Biochemist: The target is a (2Fe-2S)-binding protein from the Parcubacteria group: MSKQLNIPIGDISIGKKKRFEISGKKITVYHLQDGWFALDDECTHKGASLVQGVIIDDHIIECPRHGARFDIKTGKVLALPATHPLKTYKVLVEGDEVVVMIEDDECCGGSGAQDGCCGGQCGCGKNGH

The starting nanobody, numbered sequentially along its chain, is: EVQLQASGGGFVQPGGSLRLSCAASGYIGSIHMIGWFRQAPGKEREFVSAIDRGGLIVTYYADSVKGRFTISRDNSKNTVYLQMNSLRAEDTATYYCAPKFGSSEYLSESYFAYWGQGTQVTVSS

Predicted complex (target, then binder):
């Protein structure tokens, strides 16, 4: 089962970002000059909220707590103290909406009272093959 | 009370497209989510797709329809649409739409109520 966040294209002005919370996942969506990007909101160093940080040169997000920097397009670490990349989410523009893909292809339990691993908390770490 | 009316089914060749509609009427203010389910002859009703009615537009798809089906809504008309592209024989079923009033993200049919008449989709060469 797959989940998608659908954002009206006018909700985030160019050069701006917005945080969304969906099924316990905190995701920040960036509207940059050359496109739309989505990353986990929590800095991989100490979990500070990146939506509260600063966009630098239209491609860097700086964590407000300790100044870790990440490439918005790839999630790669650009400056310490973070050492692990941010998770990225696929983003498509379809008509008047921006679509963020929020889904694990594999779920940890699959059956029972919960209709599969819908919450995104399963972390089914099979490496997506 | 709430009533949901599914429509737009039909006969289509493999690879074809159909658009289903689910028009909601009555007291719709408490609907959290509208879901599409389908039932083929001799099979249990299964989840297809759902869309929330809240401020965020969150959509859900069964793996079997991901990439081929698109759910959308027009809240000014209290209508949810299911665009079905690249249809296959296994998509043949009666399609039902139903509301969910609880705020959980659970998509089992037991969380949906007020099952109305379905609309038949038949995909055959």
């Amino acid at each position: 089962m797959s989940k998608q966040l659908n954002i009206p294209i006018g909700d985030i002005s160019i050069g701006k970002k917005k945080r969304f919370e969906i099924s316990g996942k905190k995701i920040t969506v960036y509207h940059l000059q050359d496109g739309w990007f989505a990353l986990d909101d929590e800095c991989t160093h100490k979990g500070a909220s990146l939506v509260q940080g600063v966009i630098i040169d239209d491609h860097i997000i700086e964590c407000p707590r300790h100044g870790a920097r990440f490439d918005i397009k790839t999630g790669k670490v650009l400056a310490l103290p973070a050492t692990h990349p941010l998770k990225t989410y696929k983003v498509l523009v379809e008509g008047d909406e921006v679509v963020v893909m929020i889904e694990d292809d594999e779920c940890c339990g699959g059956s029972g009272a919960q209709d599969g691993c819908c919450g995104g908390q399963c972390g089914c770490g099979k490496n997506g093959h | 009370e709430v009533q949901l009316q599914a429509s737009g089914g039909g006969f289509v060749q493999p690879g074809g497209s159909l658009r289903l509609s689910c028009a909601a009427s009555g007291y719709i203010g408490s609907i959290h989510m509208i879901g599409w389910f389908r039932q083929a002859p001799g099979k249990e009703r299964e989840f297809v797709s759902a869309i929330d009615r809240g401020g965020l537009i969150v959509t859900y798809y069964a793996d079997s329809v991901k990439g081929r089906f698109t759910i959308s809504r027009d809240n000014s008309k209290n209508t949810v649409y299911l665009q079905m592209n690249s249809l296959r024989a296994e998509d043949t079923a009666t399609y039902y739409c139903a509301p969910k009033f609880g705020s959980s993200e659970y998509l089992s049919e037991s969380y949906f109520a007020y099952w109305g008449q379905g609309t038949q989709v038949t995909v055959s060469s």

Structural biologist: Every structure and effect on binding here comes from a model's predictions, with nothing measured in an assay.

Biochemist: The first variant is L56I+Y106W+L107M. What do the original residues touch?

Structural biologist: Leu56 in CDR2 rests against the target's Leu5 and Phe20. In CDR3, Leu107 meets the target's Met1, while Tyr106 has no stable partner. The variant is predicted to bind more weakly, so the starting design remains the incumbent. Its pose is too uncertain to read contacts from, though isoleucine, branching nearer the backbone, may fit the hydrophobic patch less well.

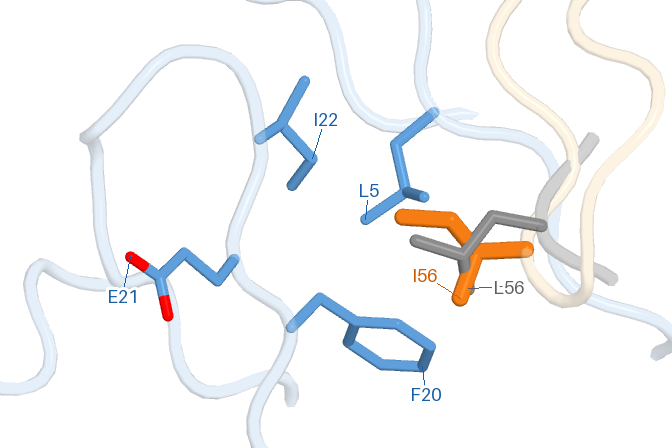
L56I beside target Leu5, Phe20 and Ile22, with the old side chain gray, the new one orange and target residues blue. Throughout, dashed lines are the polar contacts of just the one model drawn; some don't hold up in repeat predictions, and the text doesn't count them.

Biochemist: What about L56K+V58I+S108Y?

Structural biologist: Besides Leu56, this changes Val58 in CDR2, which lies against target Lys3 and Ile22, and Ser108 in CDR3, which makes no lasting contact. Predicted binding is greatly diminished, and no reliable pose emerges. Lysine brings a charge to a greasy patch, and isoleucine may crowd valine's space.

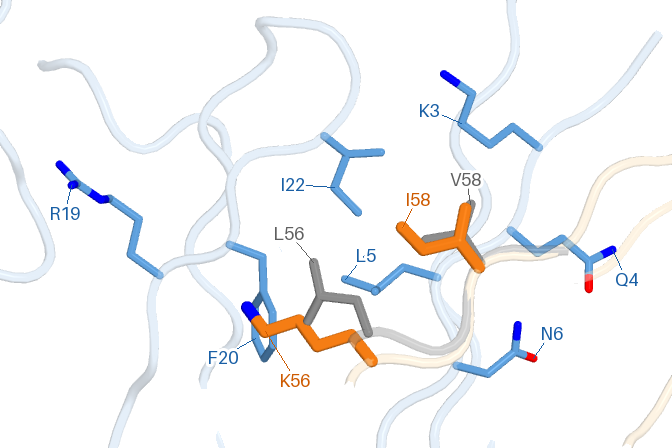
V58I and L56K overlaid on the incumbent's pose, near target Lys3, Leu5, Phe20 and Ile22.

Biochemist: How does L56T+I57R+L107I fare?

Structural biologist: Between them, the leucines cover target Leu5, Phe20 and Met1. Ile57 in CDR2 leans on target Asn6 and hydrogen-bonds to it through its backbone. This variant is predicted to bind far more weakly, with no settled placement. Two hydrophobic neighbors turn polar at once, which plausibly costs packing.

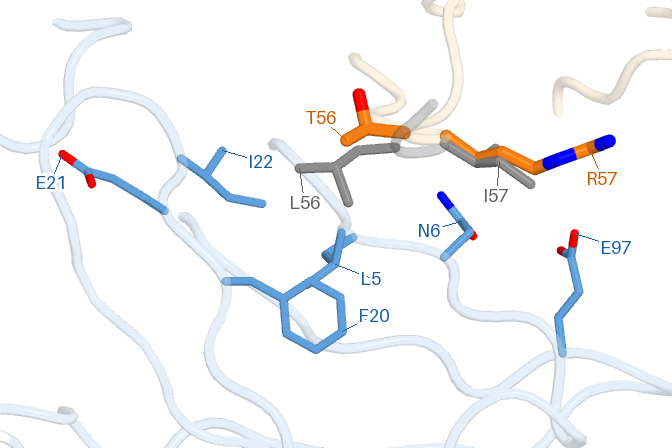
I57R and L56T on the incumbent's pose, with target Leu5, Asn6, Phe20 and Glu97.

Biochemist: And V58E+E105D+Y111F?

Structural biologist: Val58 sits against target Lys3 and Ile22. Glu105 in CDR3 forms a salt bridge with that lysine, and both touches and hydrogen-bonds to target Ser23. Tyr111, also in CDR3, has no regular partner. The replacements are predicted to diminish binding sharply, leaving the geometry unresolved. Aspartate keeps the charge but may lack the reach, while glutamate at 58 would put a charge beside the target's Ile22.

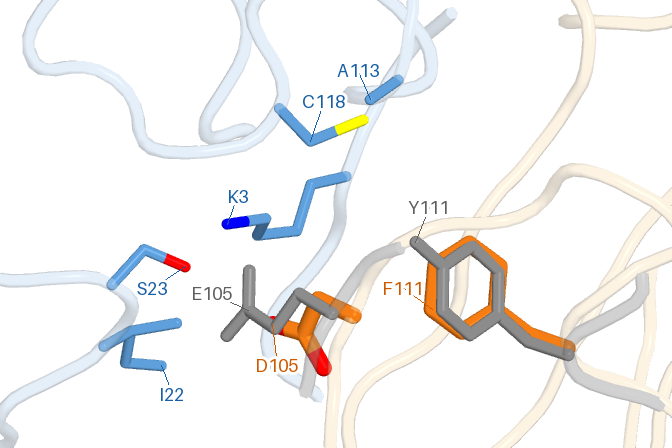
E105D and Y111F superimposed on the incumbent's pose, with target residues including Lys3 and Ser23.

Biochemist: What happens with I57S+S108N?

Structural biologist: Of the two original residues, only Ile57 consistently touches the target, at Asn6. The pair is predicted to bind much more weakly and finds no dependable pose. Serine can make the same backbone bonds, but it offers less surface and favors an extended strand less than isoleucine does. Asn108 could also contribute.

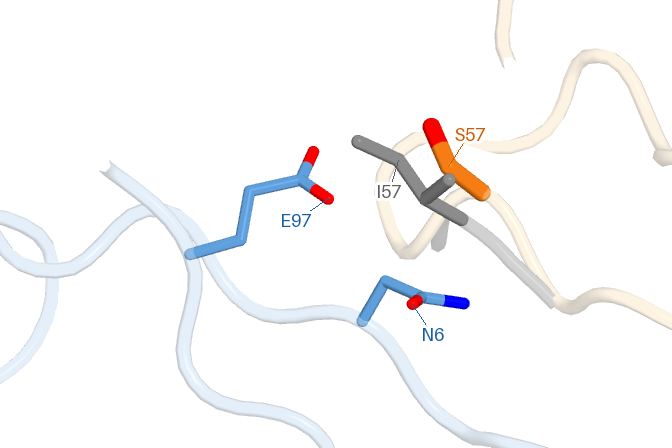
I57S placed on the incumbent's pose, near target Asn6 and Glu97.

Biochemist: Take L56I+I57L+L107P.

Structural biologist: The original residues contact target Leu5 and Phe20, Asn6, and Met1, respectively. Binding is predicted to diminish steeply, and the complex is poorly defined. Swapping leucine and isoleucine preserves hydrophobicity but alters shape, and proline may distort CDR3.

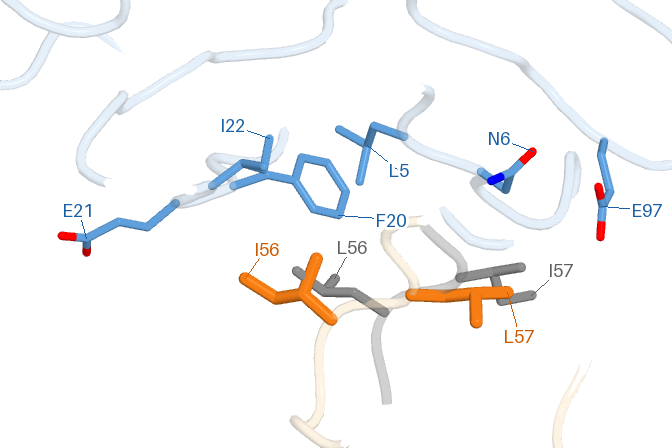
I57L and L56I with target Leu5, Asn6, Phe20 and Ile22.

Biochemist: What does I57V+T59Q do?

Structural biologist: Ile57 pairs with target Asn6. Thr59, also in CDR2, hydrogen-bonds to Asn6 and pairs backbone to backbone with target Gln4. The variant is predicted to bind far more weakly, without a trustworthy pose. Valine trims the packing surface, and glutamine lacks threonine's beta branch, which may help hold this stretch extended.

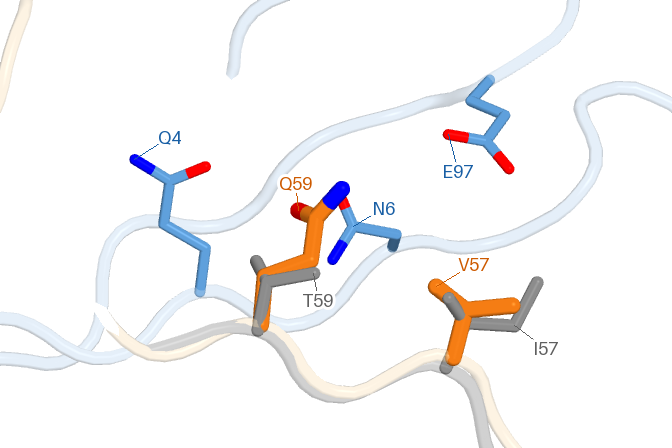
I57V and T59Q mapped onto the incumbent's pose, beside target Gln4 and Asn6.

Biochemist: How about E105R+L107F?

Structural biologist: Glu105 engages target Lys3 and Ser23, and Leu107 touches target Met1. The combination is predicted to diminish binding severely. No clear arrangement emerges, but the charge reversal is the natural suspect, since arginine would repel the lysine that glutamate attracts.

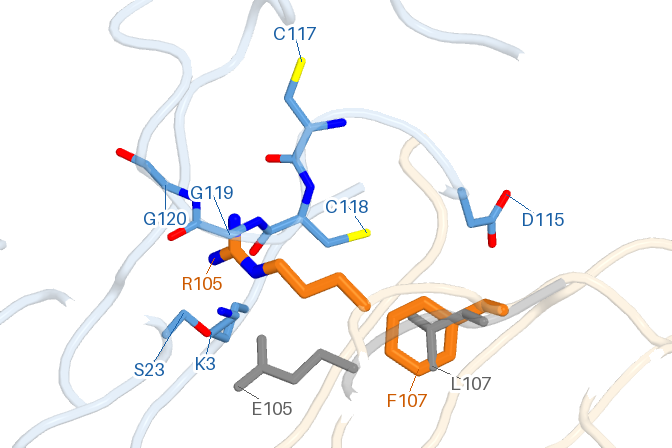
E105R and L107F on the incumbent's pose, with target residues including Lys3 and Ser23.

Biochemist: And L56F+T59S?

Structural biologist: Leu56 covers target Leu5 and Phe20, while Thr59 bonds to target Gln4 and Asn6. Much weaker binding is predicted, and the nanobody's position is uncertain. The ring may be too bulky for leucine's place, and serine keeps the hydroxyl but loses the branch.

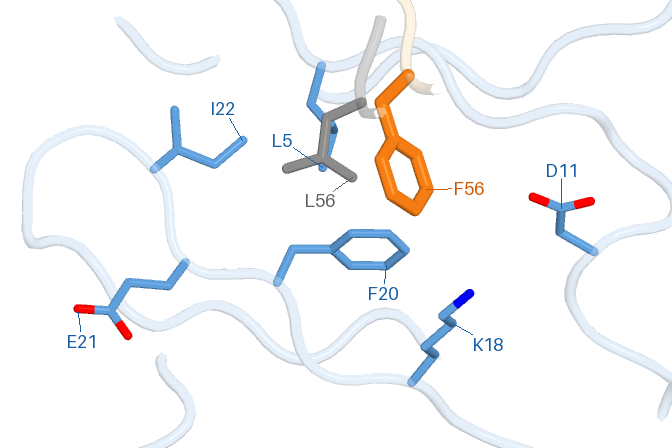
L56F overlaid on the incumbent's pose, near target Leu5, Phe20 and Ile22.

Biochemist: What about T59I+Y106D+L107F?

Structural biologist: Thr59 has those bonds to target Gln4 and Asn6, Tyr106 has no steady partner, and Leu107 meets target Met1. This variant is predicted to bind more tightly and becomes the incumbent. Ile59 keeps the backbone bond to Gln4 and now also presses against that residue. Position 59's bond to Asn6 disappears, as does one from Ile57's backbone. Phe107 rests on Met1, and Asp106 makes no stable contact. Better nonpolar packing may outweigh the lost bonds, though no single replacement can be credited.

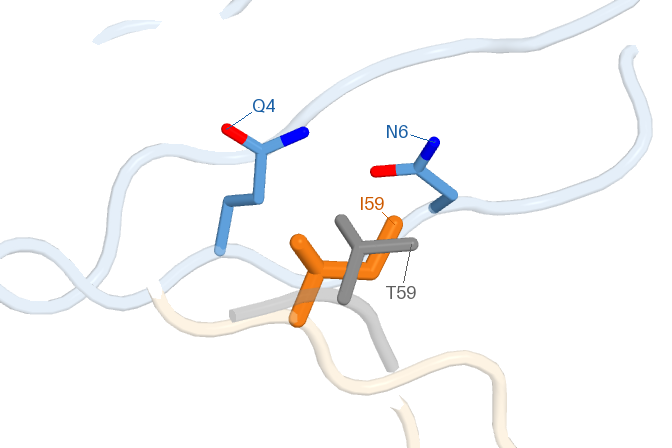
T59I beside target Gln4 and Asn6.

Biochemist: From that incumbent, what does L56I+I59L do?

Structural biologist: Leu56 now touches just target Phe20, and Ile59 pairs with and lies against target Gln4. The variant is predicted to bind far more weakly, with no credible pose. Both replacements merely move a branch point, which suggests that shape matters in at least one of these positions.

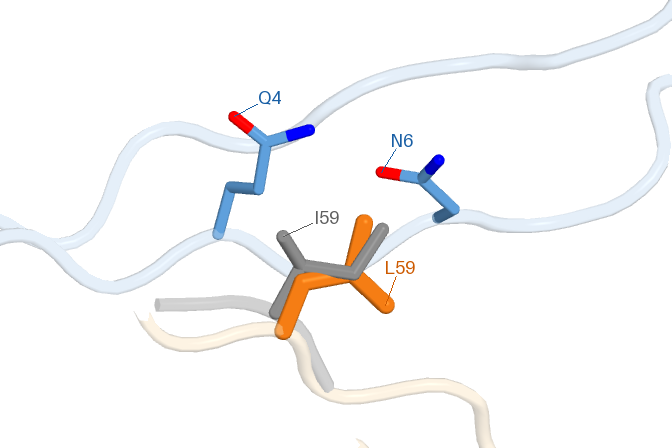
I59L near target Gln4 and Asn6.

Biochemist: And L56I+I59T+F107L?

Structural biologist: These residues currently meet target Phe20, Gln4 and Met1, respectively. A large loss of binding is predicted, and the docking is unresolved. Restoring threonine and leucine may give up useful packing, but Ile56 could also be responsible.

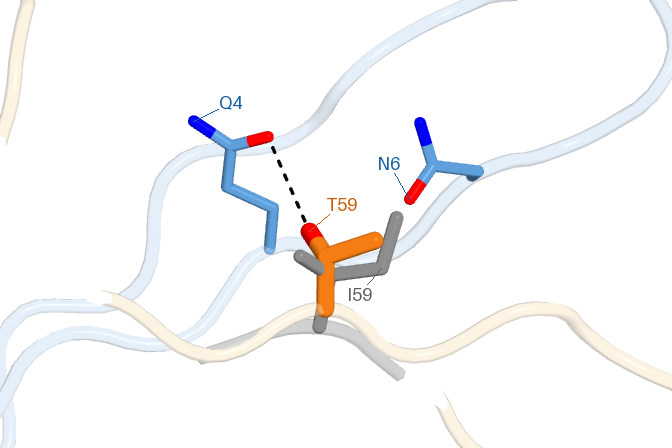
I59T with target Gln4 and Asn6.

Biochemist: How does R53M+Y111E fare?

Structural biologist: Neither Arg53 in CDR2 nor Tyr111 in CDR3 keeps hold of the target. The pair is predicted to boost binding, and both replacements carry forward into a new incumbent. Met53 and Glu111 have no steady partners either, so contacts don't explain the gain. An effect on loop conformation is possible.

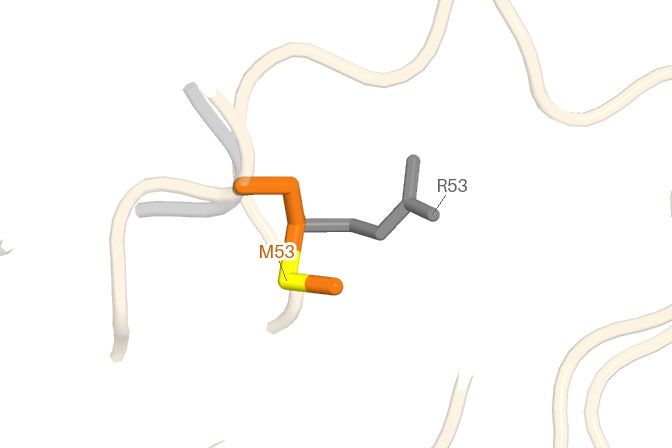
R53M, with no target residue close enough to draw.

Biochemist: What about I59T+F107L on that background?

Structural biologist: Ile59 lies along target Gln4, and Phe107 against target Met1. Reverting them is predicted to diminish binding greatly, so the incumbent stays. Thr59 keeps the backbone pairing and regains its bond to target Asn6, Ile57 recovers its extra bond there too, and Leu107 still reaches Met1. However, position 59 no longer packs against Gln4, the binder's Val58 loses target Ile22, and its framework Tyr60 loses Met1. Packing appears to be worth more here than those hydrogen bonds. This supports Ile59 and Phe107 as a pair, without separating them.

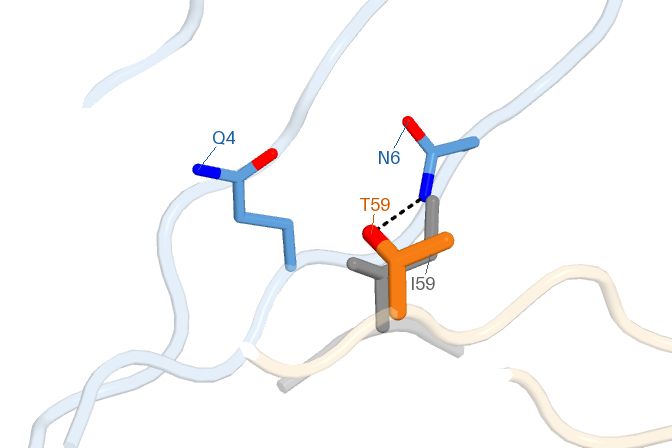
I59T alongside target Gln4 and Asn6.

Biochemist: Take I57Y+I59D+F107P.

Structural biologist: The isoleucines pair with and rest on target Asn6 and Gln4, and Phe107 covers target Met1. The variant is predicted to bind much more weakly, and its contacts can't be assigned reliably. Aspartate is a poor strand former, tyrosine adds bulk, and proline removes the aromatic ring while constraining the loop. Any of these could disrupt the fit.

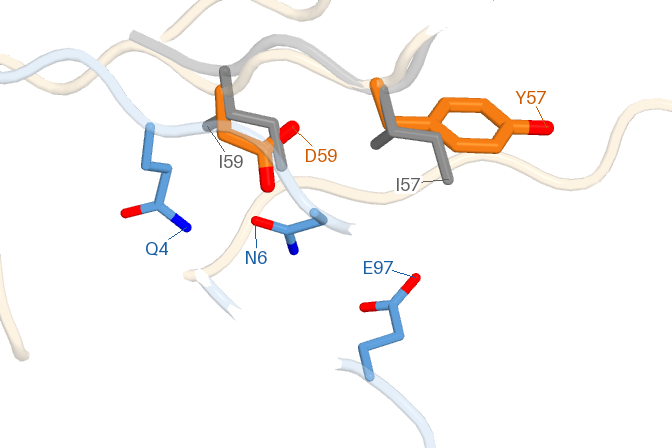
I57Y and I59D laid over the incumbent's pose, near target Gln4, Asn6 and Glu97.

Biochemist: What happens with G55P+G102S+S110K?

Structural biologist: Gly55 in CDR2, and Gly102 and Ser110 in CDR3, all lack stable target contacts. The variant is predicted to bind more tightly and takes over as the incumbent. None of the new residues gains a steady partner. Elsewhere, two like-charge encounters disappear: binder Asp63 with target Asp105, and binder Glu105 with target Glu103. A salt bridge from binder Lys66 to target Asp104 also goes. Reduced repulsion or stiffer loops after replacing the glycines might help, but the cause is unclear.

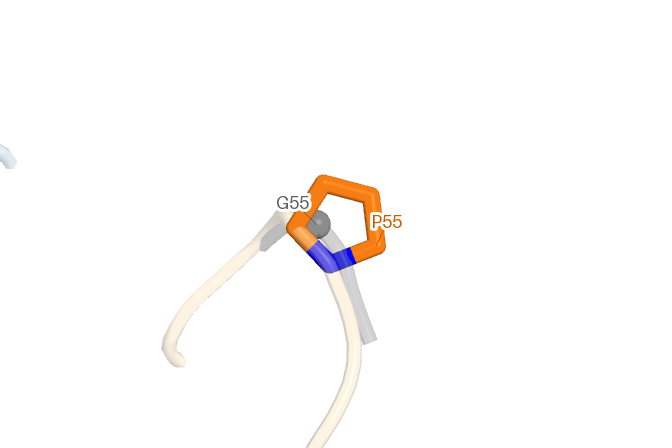
G55P, with no target residue near enough to show.

Biochemist: And L56I+I57F+V58L?

Structural biologist: Leu56 touches target Phe20, Ile57 pairs with target Asn6, and Val58 nestles against target Lys3 and Ile22. These replacements are predicted to diminish binding heavily, with no well-defined complex. All remain hydrophobic, so altered size and branching are the likelier problem.

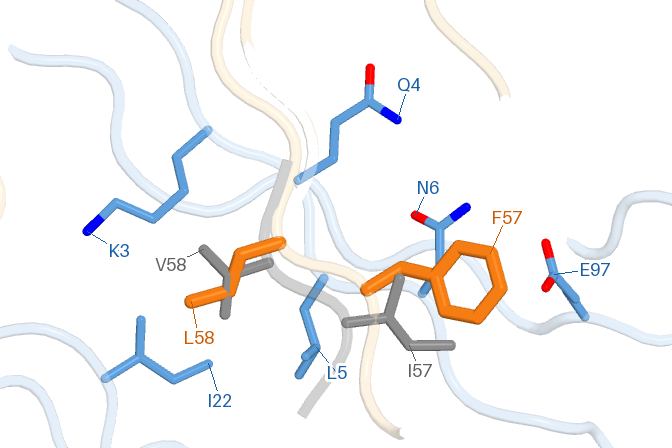
V58L and I57F near target Lys3, Asn6 and Ile22.

Biochemist: What about I57F+I59F+F107I?

Structural biologist: The current side chains lie against target Asn6, Gln4 and Met1, respectively. The variant is predicted to bind far more weakly, and its orientation is uncertain. Two rings may crowd the paired strands, while isoleucine may cover Met1 less well.

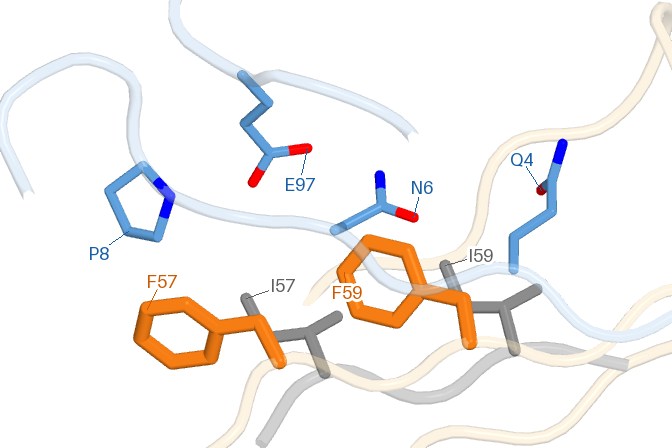
I57F and I59F with target Gln4, Asn6, Pro8 and Glu97.

Biochemist: Which design comes out best overall?

Structural biologist: The incumbent carrying R53M+G55P+T59I+G102S+Y106D+L107F+S110K+Y111E. It is predicted to bind much more tightly than the start, with a confidently modelled interface. Its sequence is: EVQLQASGGGFVQPGGSLRLSCAASGYIGSIHMIGWFRQAPGKEREFVSAIDMGPLIVIYYADSVKGRFTISRDNSKNTVYLQMNSLRAEDTATYYCAPKFSSSEDFSEKEFAYWGQGTQVTVSS

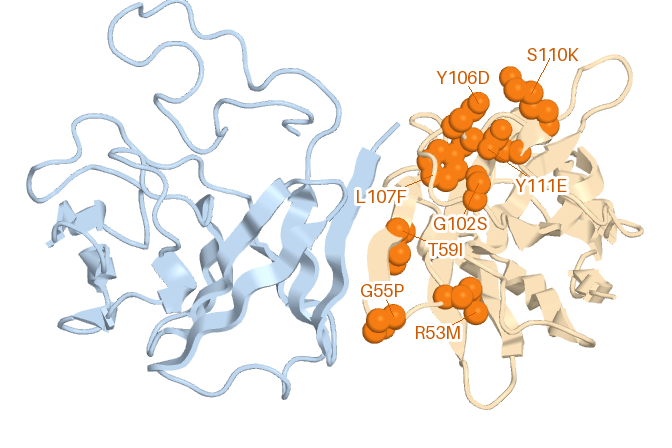
The final complex, with the target pale blue, the binder pale orange and side chains that differ from the start as orange spheres.

Biochemist: So what does this target want from a binder?

Structural biologist: The predictions favor a strand running alongside the target's N-terminal strand, with the backbones of binder Ile57, Ile59 and Tyr61 bonding to target Asn6, Gln4 and Ser2. They favor compact, beta-branched hydrophobic side chains along it, namely Ile57, Val58 and Ile59, preceded by Leu56 against target Phe20. Binder Phe107 joins framework Phe47 and Tyr60 around target Met1, whose backbone bonds to binder Asp63, while binder Lys66 rests on target Ser2. At binder position 105, they favor glutamate, with the charge and reach to engage target Lys3 and Ser23.

They disfavor charged or aromatic replacements across binder positions 56 to 59, and shortening Glu105 or reversing its charge. Even conservative changes at 56 to 58 appear only in variants predicted to bind more weakly, although replacements always come in groups, so individual blame is uncertain. The modelled gains come from keeping that core, favoring packing over extra hydrogen bonds to Asn6, and varying loop positions that have no steady contact with the target.